Interviewer: The target is prephenate dehydrogenase from Ferrimonas: MSFDTVIEQYRQSLQVAYRQSVDADALLDSLQQDGKGQFNAIFRDDAGFTTQASRFVPYVQELAEGLSQFEAEPNAEALPQMVQQLELVLSTLAQLRQQLKG

The starting binder is this nanobody: EVQLVESGGGLVQPGGSLRLSCAASGFTRPPSLMGWFRQAPGQEREFVALILSIFGLTDYSDSARGRFTISRDNAKNTVYLQMNSLKPEDTGVYFCAAVPSLSLLTSLTEWYWGQGTQVTVSS

Backbone model:
């Protein structure tokens, strides 16, 4: 079937993103509890997410739903948004981990 | 601005090979997604091959799998499609396509397209 490799790697990457998001969200909870400010939505509206949240897990859940829809009806027109959003989530999680561990 | 320029098309006999090239320019960061699509006369543009930068992955349509190989040379900002065991049904215009990387300061984009290069497989 077309896109089988993309689907499998996307799924594996979502599993990684979910685990990293749980850790990142716990750190953000700790920072908010320590009075280190209030958090706006992680991503802007023009990033294409319908979710607006100050934590990562809800965004990863939206991507997982998008993958399920893609599996049901694979099409190349959906790939730009799916890939761009996943890359944004993963890179943002990586940047956050770097800053908070310093 | 973003430009994709294909080359390497031509006339080839069935069973032959061609290598297509796509030179990309105007991207401030390496594209997240690059690929090849093709269009035969009177048909819709169809997916042939993809390369996803974030995974180092490739994927192929059923008709291309096993015969075509997509690859990328980041130093040259160039994507290739090696086409082997060509068949008459591979005839069409081959388009390079790309999507830039998304950042917190940028908006989603659609596919960027090249002008196309003609591939004709005929005796």
């Amino acid at each position: 079937m077309s896109f089988d490799t993309v689907i499998e790697q996307y799924r594996q990457s979502l599993q990684v993103a979910y685990r990293q998001s749980v850790d990142a969200d716990a750190l953000l909870d700790s920072l908010q509890q320590d009075g280190k400010g209030q958090f706006n939505a992680i991503f802007r509206d023009d990033a294409g997410f319908t979710t607006q949240a100050s934590r990562f897990v809800p965004y990863v859940q939206e991507l997982a739903e998008g993958l399920s829809q893609f599996e049901a009806e694979p099409n190349a027109e959906a790939l730009p948004q799916m890939v761009q959003q996943l890359e944004l989530v993963l890179s943002t999680l990586a940047q956050l981990r770097q800053q908070l561990k310093g | 601005e973003v430009q994709l320029v294909e080359s390497g098309g031509g006339l080839v006999q069935p069973g032959g090979s061609l290598r297509l090239s796509c030179a990309a320019s105007g991207f401030t960061r390496p594209p997240s997604l690059m690929g090849w699509f093709r269009q035969a006369p009177g048909q819709e543009r169809e997916f042939v091959a993809l390369i996803l930068s974030i995974f180092g992955l490739t994927d192929y349509s059923d008709s291309a799998r096993g015969r075509f190989t997509i690859s990328r040379d980041n130093a040259k900002n160039t994507v290739y499609l090696q086409m082997n065991s060509l068949k008459p049904e591979d005839t069409g215009v081959y388009f390079c396509a790309a999507v830039p990387s998304l950042s917190l300061l940028t908006s989603l984009t659609e596919w960027y397209w090249g002008q196309g290069t003609q591939v004709t497989v005929s005796s």

Designer: Every structure here, and every rise, fall or lack of change in binding, is computed rather than measured.

Interviewer: The first step gives the binder glycine in place of Ser32 and phenylalanine in place of Leu108, numbering sequentially along each chain. What happens?

Designer: Computed binding goes down, so the start remains the running best. Ser32 hydrogen-bonds to target Glu87, while Leu108 rests against target Ala47, Gly48, Gln81 and Gln84. The variant cannot be placed reliably, and neither replacement can be blamed alone.

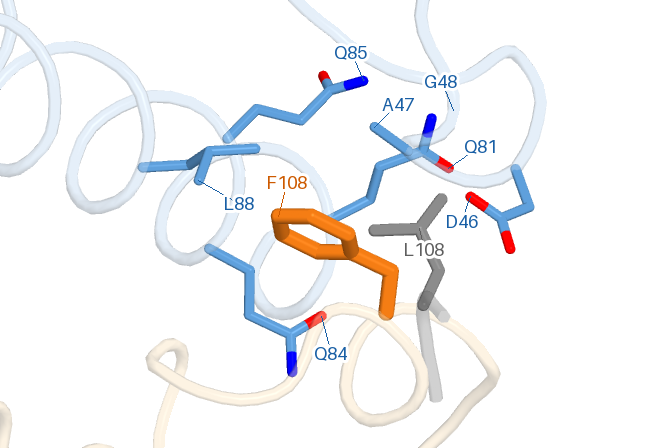
Phenylalanine (orange) in place of Leu108 (gray), with target residues in blue, including Asp46, Ala47, Gln81 and Gln84. Here and below, any dashes link polar atoms that lie close in one sampled model; only those that persist from model to model count as bonds in the text.

Interviewer: What about arginine in place of Ser101 and alanine in place of Leu102, in CDR3?

Designer: Computed binding goes up, and both are kept. Ser101 only grazes target Glu87, whereas arginine forms a salt bridge with it. Alanine gives up target Leu88, stays against Gln84 and adds a backbone hydrogen bond to Glu87. Either replacement could be responsible.

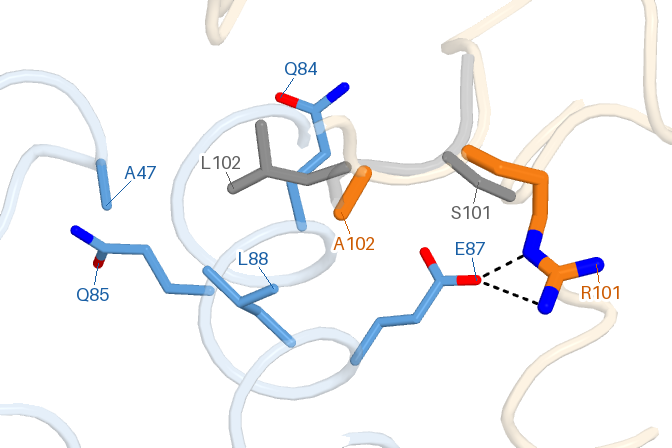
Arginine in place of Ser101 and alanine in place of Leu102, near target Gln84, Glu87 and Leu88.

Interviewer: And phenylalanine in place of Trp111, also in CDR3?

Designer: Computed binding holds about level, so tryptophan stays. Phenylalanine still meets target Pro80, but loses Leu79 and lacks the ring NH that bonds to Ala76's backbone. New contacts elsewhere, with target Val83 and Gln81, may compensate.

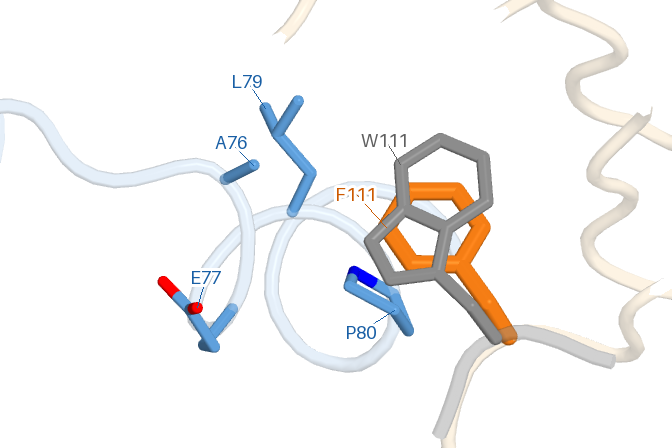
Phenylalanine in place of Trp111, near target Ala76, Leu79 and Pro80.

Interviewer: In CDR2, serine in place of Phe55 with valine in place of Asp59?

Designer: Computed binding goes down sharply, and both are dropped. Phe55 lies against target Gln9, Tyr10 and Leu86, and Asp59 hydrogen-bonds to the target backbone at Thr5 and Val6. Losing the ring or those bonds could be costly, but there is no dependable structure to check.

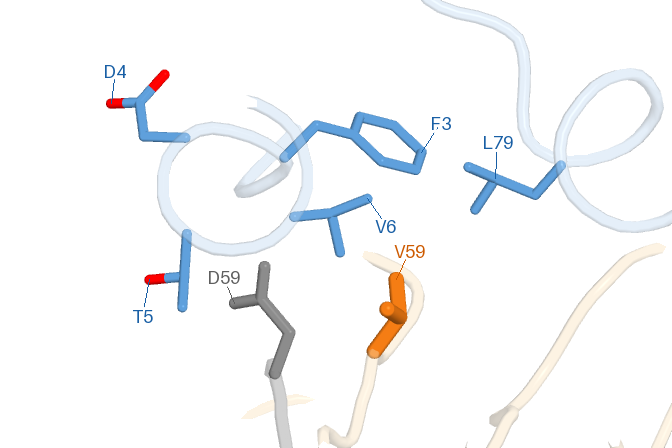
Valine in place of Asp59, near target Phe3, Thr5 and Val6.

Interviewer: Alanine in place of Leu57, in the same loop?

Designer: There is little change in computed binding, and leucine remains. The shorter side chain keeps target Gln9 but loses Thr5, suggesting that contact is dispensable.

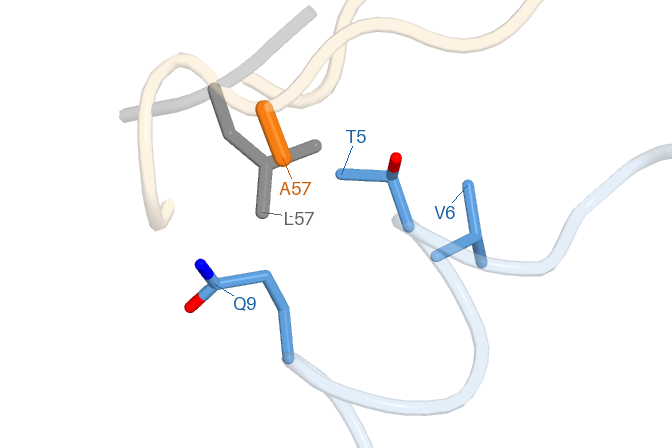
Alanine in place of Leu57, near target Thr5, Val6 and Gln9.

Interviewer: What does glycine in place of Thr109 do in CDR3?

Designer: It sends computed binding up, making a new running best. Threonine only skims target Pro80, Gln81 and Gln84, while glycine's backbone hydrogen-bonds to Gln84. Removing the side chain may let the loop settle against that helix.

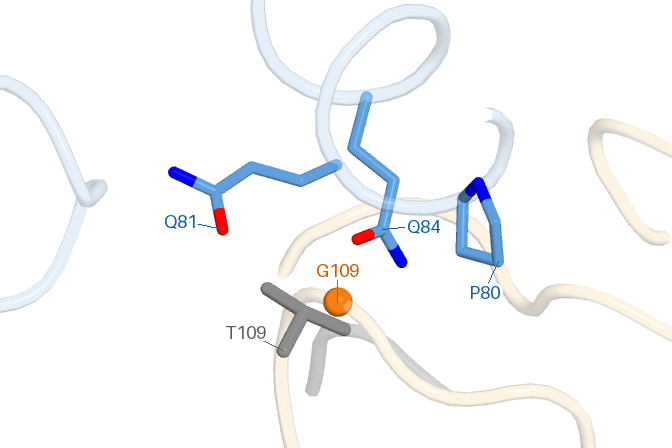
Glycine in place of Thr109, near target Pro80, Gln81 and Gln84.

Interviewer: Histidine in place of Leu57, with asparagine in place of Ala102?

Designer: Computed binding is about the same, so neither is adopted. Histidine covers target Thr5 and Gln9 as leucine does, while asparagine meets target Gln84 more loosely than alanine. New hydrogen bonds from binder Thr58 and Asp59 to target Thr5 may offset lost packing.

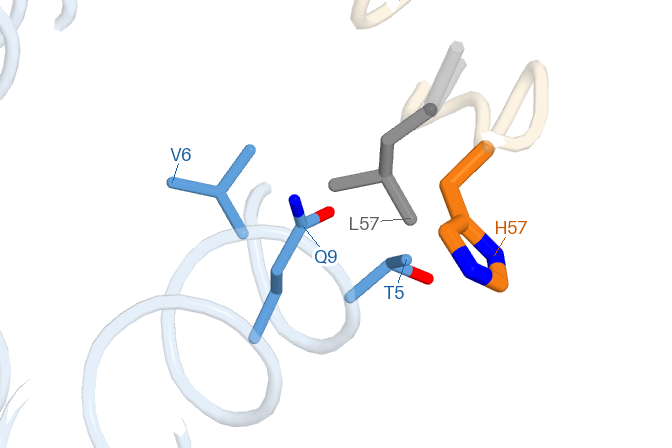
Histidine in place of Leu57, near target Thr5, Val6 and Gln9.

Interviewer: The next step has asparagine in place of Ser32, in CDR1, and valine in place of Ser107, in CDR3.

Designer: Computed binding goes up, and both join the running best. Asparagine preserves the hydrogen bond to target Glu87, and valine, like serine, hardly reaches target Gln84. Binder Leu33 and Phe47 gain target Val83 and Ala76 respectively, although binder Arg101 loses its salt bridge. The benefit may be indirect, and neither replacement can claim it alone.

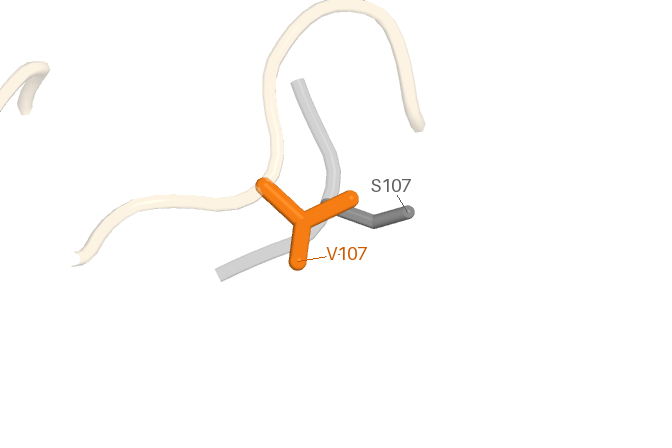
Valine in place of Ser107, with no target residue close enough to show.

Interviewer: Asparagine in place of Leu108, plus phenylalanine in place of Trp111?

Designer: Computed binding goes far down, and the pair is discarded. Leu108 now only brushes target Gln84, and asparagine adds a backbone hydrogen bond there. Phenylalanine forfeits the bond to target Ala76, a possible cause that this step cannot isolate.

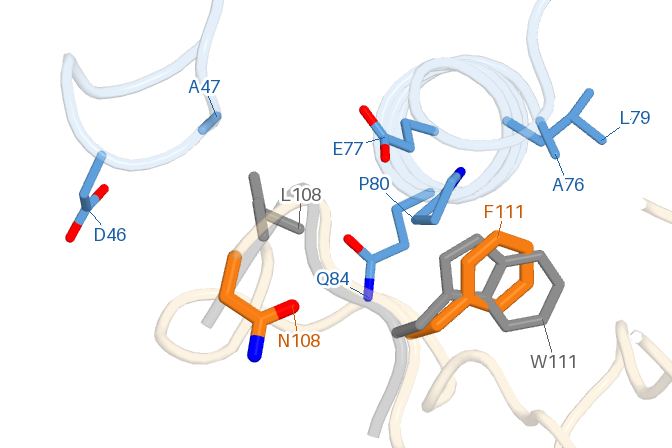
Asparagine in place of Leu108 and phenylalanine in place of Trp111, near target Ala76, Pro80 and Gln84.

Interviewer: How about alanine in place of Thr58, in CDR2?

Designer: That takes computed binding down, so threonine stays. It has no stable target contact, whereas alanine's backbone bonds to target Thr5. However, other binder residues lose their packing against target Tyr10, Leu79 and Val83, so threonine may help position them.

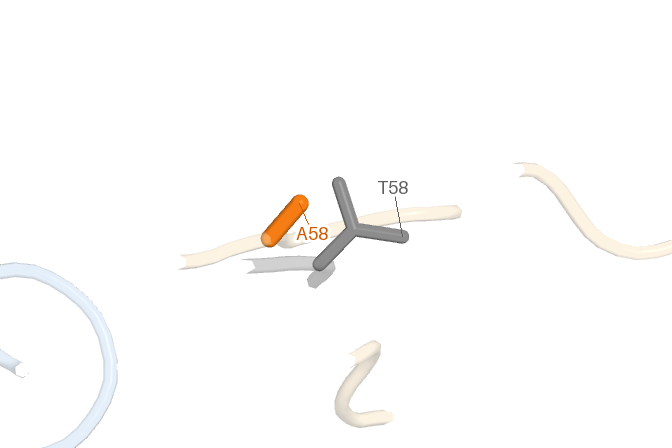
Alanine in place of Thr58, with no target residue near enough to draw.

Interviewer: Tyrosine in place of Glu110, in CDR3?

Designer: Computed binding goes down, and glutamate is retained. Both side chains merely graze target Pro80, so their contacts don't explain the loss.

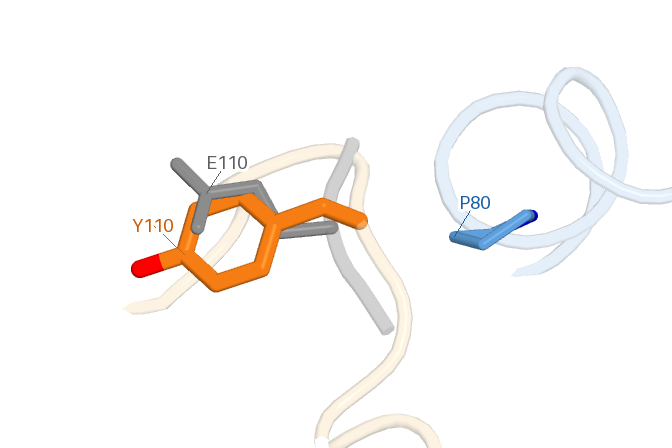
Tyrosine in place of Glu110, near target Pro80.

Interviewer: Leucine in place of Ile54, in CDR2?

Designer: Computed binding scarcely moves, leaving isoleucine in place. Isoleucine lightly touches target Glu87 and Leu90, and leucine Leu86 and Glu87. These similar side chains seem interchangeable at so loose a contact.

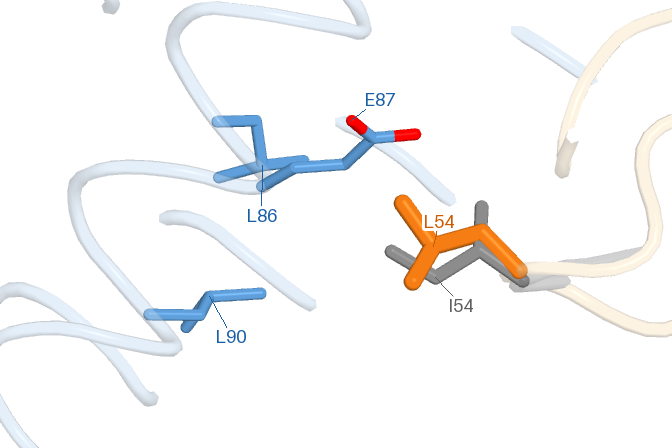
Leucine in place of Ile54, near target Leu86, Glu87 and Leu90.

Interviewer: And phenylalanine in place of Trp111 alone, on the present running best?

Designer: This time computed binding goes down steeply, so tryptophan remains. Contact with target Pro80 survives, but the Ala76 hydrogen bond goes, as does binder Phe47's contact with that alanine. Binder Arg101 regains its salt bridge without rescuing the design. Since this replacement is neutral earlier, the intervening changes may make the binder more reliant on tryptophan.

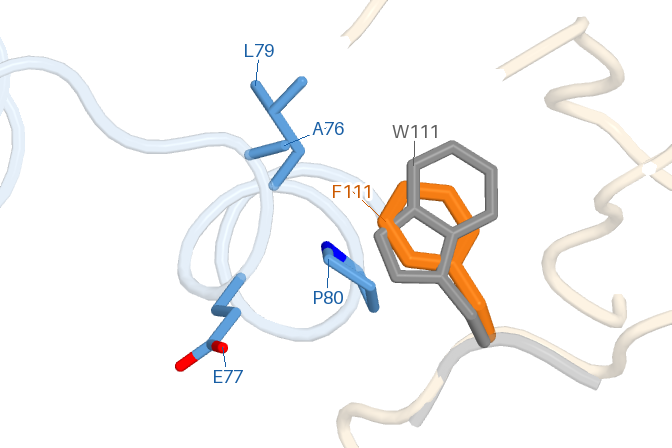
Phenylalanine in place of Trp111, beside target Ala76, Glu77, Leu79 and Pro80.

Interviewer: Isoleucine in place of Leu33, in CDR1, with arginine in place of Thr106, in CDR3?

Designer: Computed binding goes down a long way, and neither is kept. Arginine reaches target Asp46, where threonine has no lasting contact. Isoleucine holds target Val83 but loses Leu79, perhaps because it branches closer to the backbone. Either replacement could carry the cost.

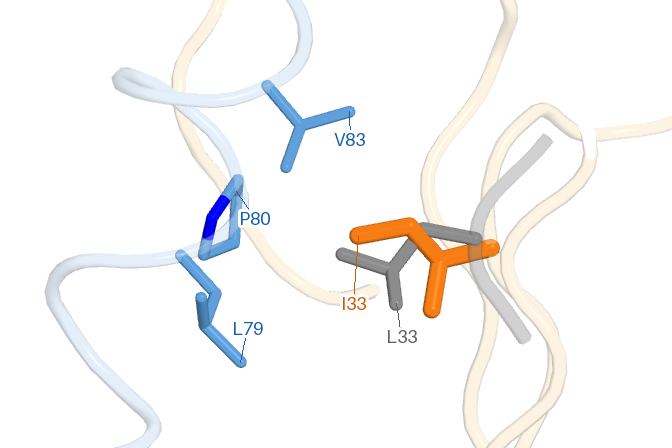
Isoleucine in place of Leu33, near target Leu79, Pro80 and Val83.

Interviewer: Leucine in place of Gly109?

Designer: Down goes computed binding, so glycine stays. Leucine gains packing against target Ala47 and Gln81 but loses the backbone bond to Gln84. As with threonine, a side chain here seems to hinder the backbone's approach.

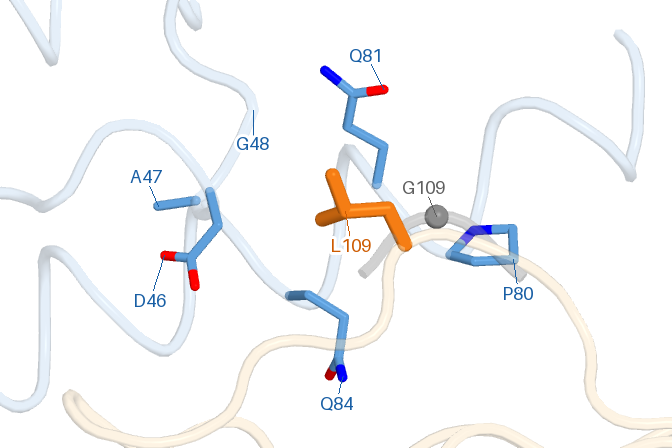
Leucine in place of Gly109, near target Ala47, Gln81 and Gln84.

Interviewer: Isoleucine in place of Leu33, with phenylalanine in place of Leu52 in CDR2?

Designer: The pair brings computed binding down and is set aside. Isoleucine again loses target Leu79. Phenylalanine trades target Val83 for Val6 and Leu79, while other binder residues lose contacts with target Phe3, Ser13 and Ala76. The hydrophobic patch may fit less well, though the two effects can't be separated.

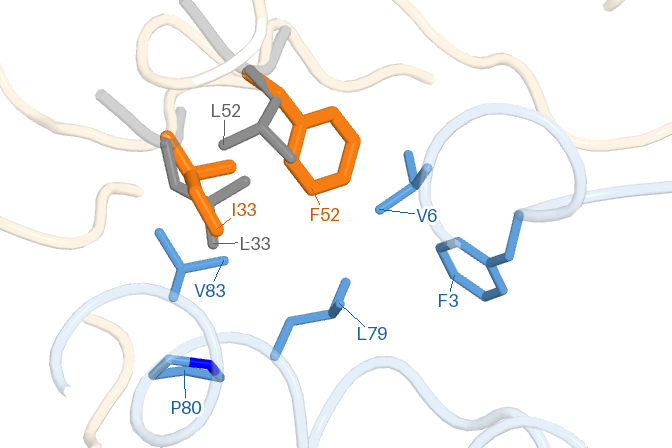
Isoleucine in place of Leu33 and phenylalanine in place of Leu52, near target Val6, Leu79 and Val83.

Interviewer: Which design is best overall?

Designer: The one carrying Asn32, Arg101, Ala102, Val107 and Gly109: EVQLVESGGGLVQPGGSLRLSCAASGFTRPPNLMGWFRQAPGQEREFVALILSIFGLTDYSDSARGRFTISRDNAKNTVYLQMNSLKPEDTGVYFCAAVPRASLLTVLGEWYWGQGTQVTVSS

Its computed binding is far above the start's, and its interface is confidently predicted.

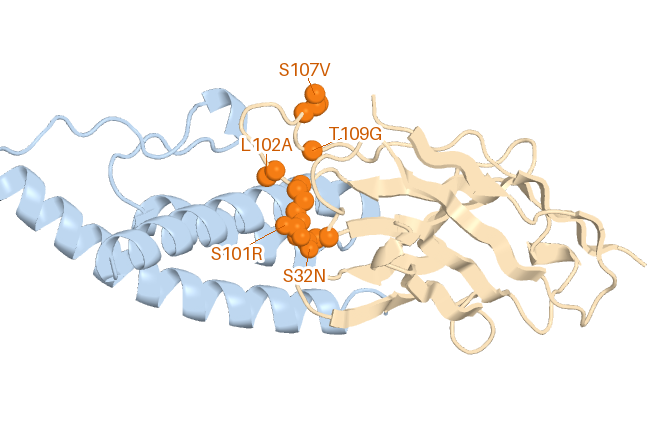
The whole final complex, with the target pale blue, the binder pale orange and side chains that differ from the start as orange spheres.

Interviewer: What does this target want from a binder?

Designer: The predictions favor hydrophobic packing supported by hydrogen bonds. Binder Leu33, Phe37, Phe47, Leu50 and Leu52 cover target Phe3, Ala76, Leu79 and Val83, while the ring of binder Phe55 meets target Tyr10 and Leu86. Target Gln84 and Glu87 take hydrogen bonds from the CDR3 backbone and a small polar side chain at binder position 32.

Single replacements support glycine at binder position 109, threonine at 58, glutamate at 110 and, in the final setting, tryptophan at 111. Arg101 with Ala102, and Asn32 with Val107, are favored only as pairs. Positions 54 and 57 tolerate the alternatives tried.

The predictions argue against bulk at 109, removing tryptophan's hydrogen bond at 111, stripping Phe55 and Asp59 together, and either pairing with isoleucine at 33. They also caution against trusting one added contact, since even a regained salt bridge can accompany lower computed binding.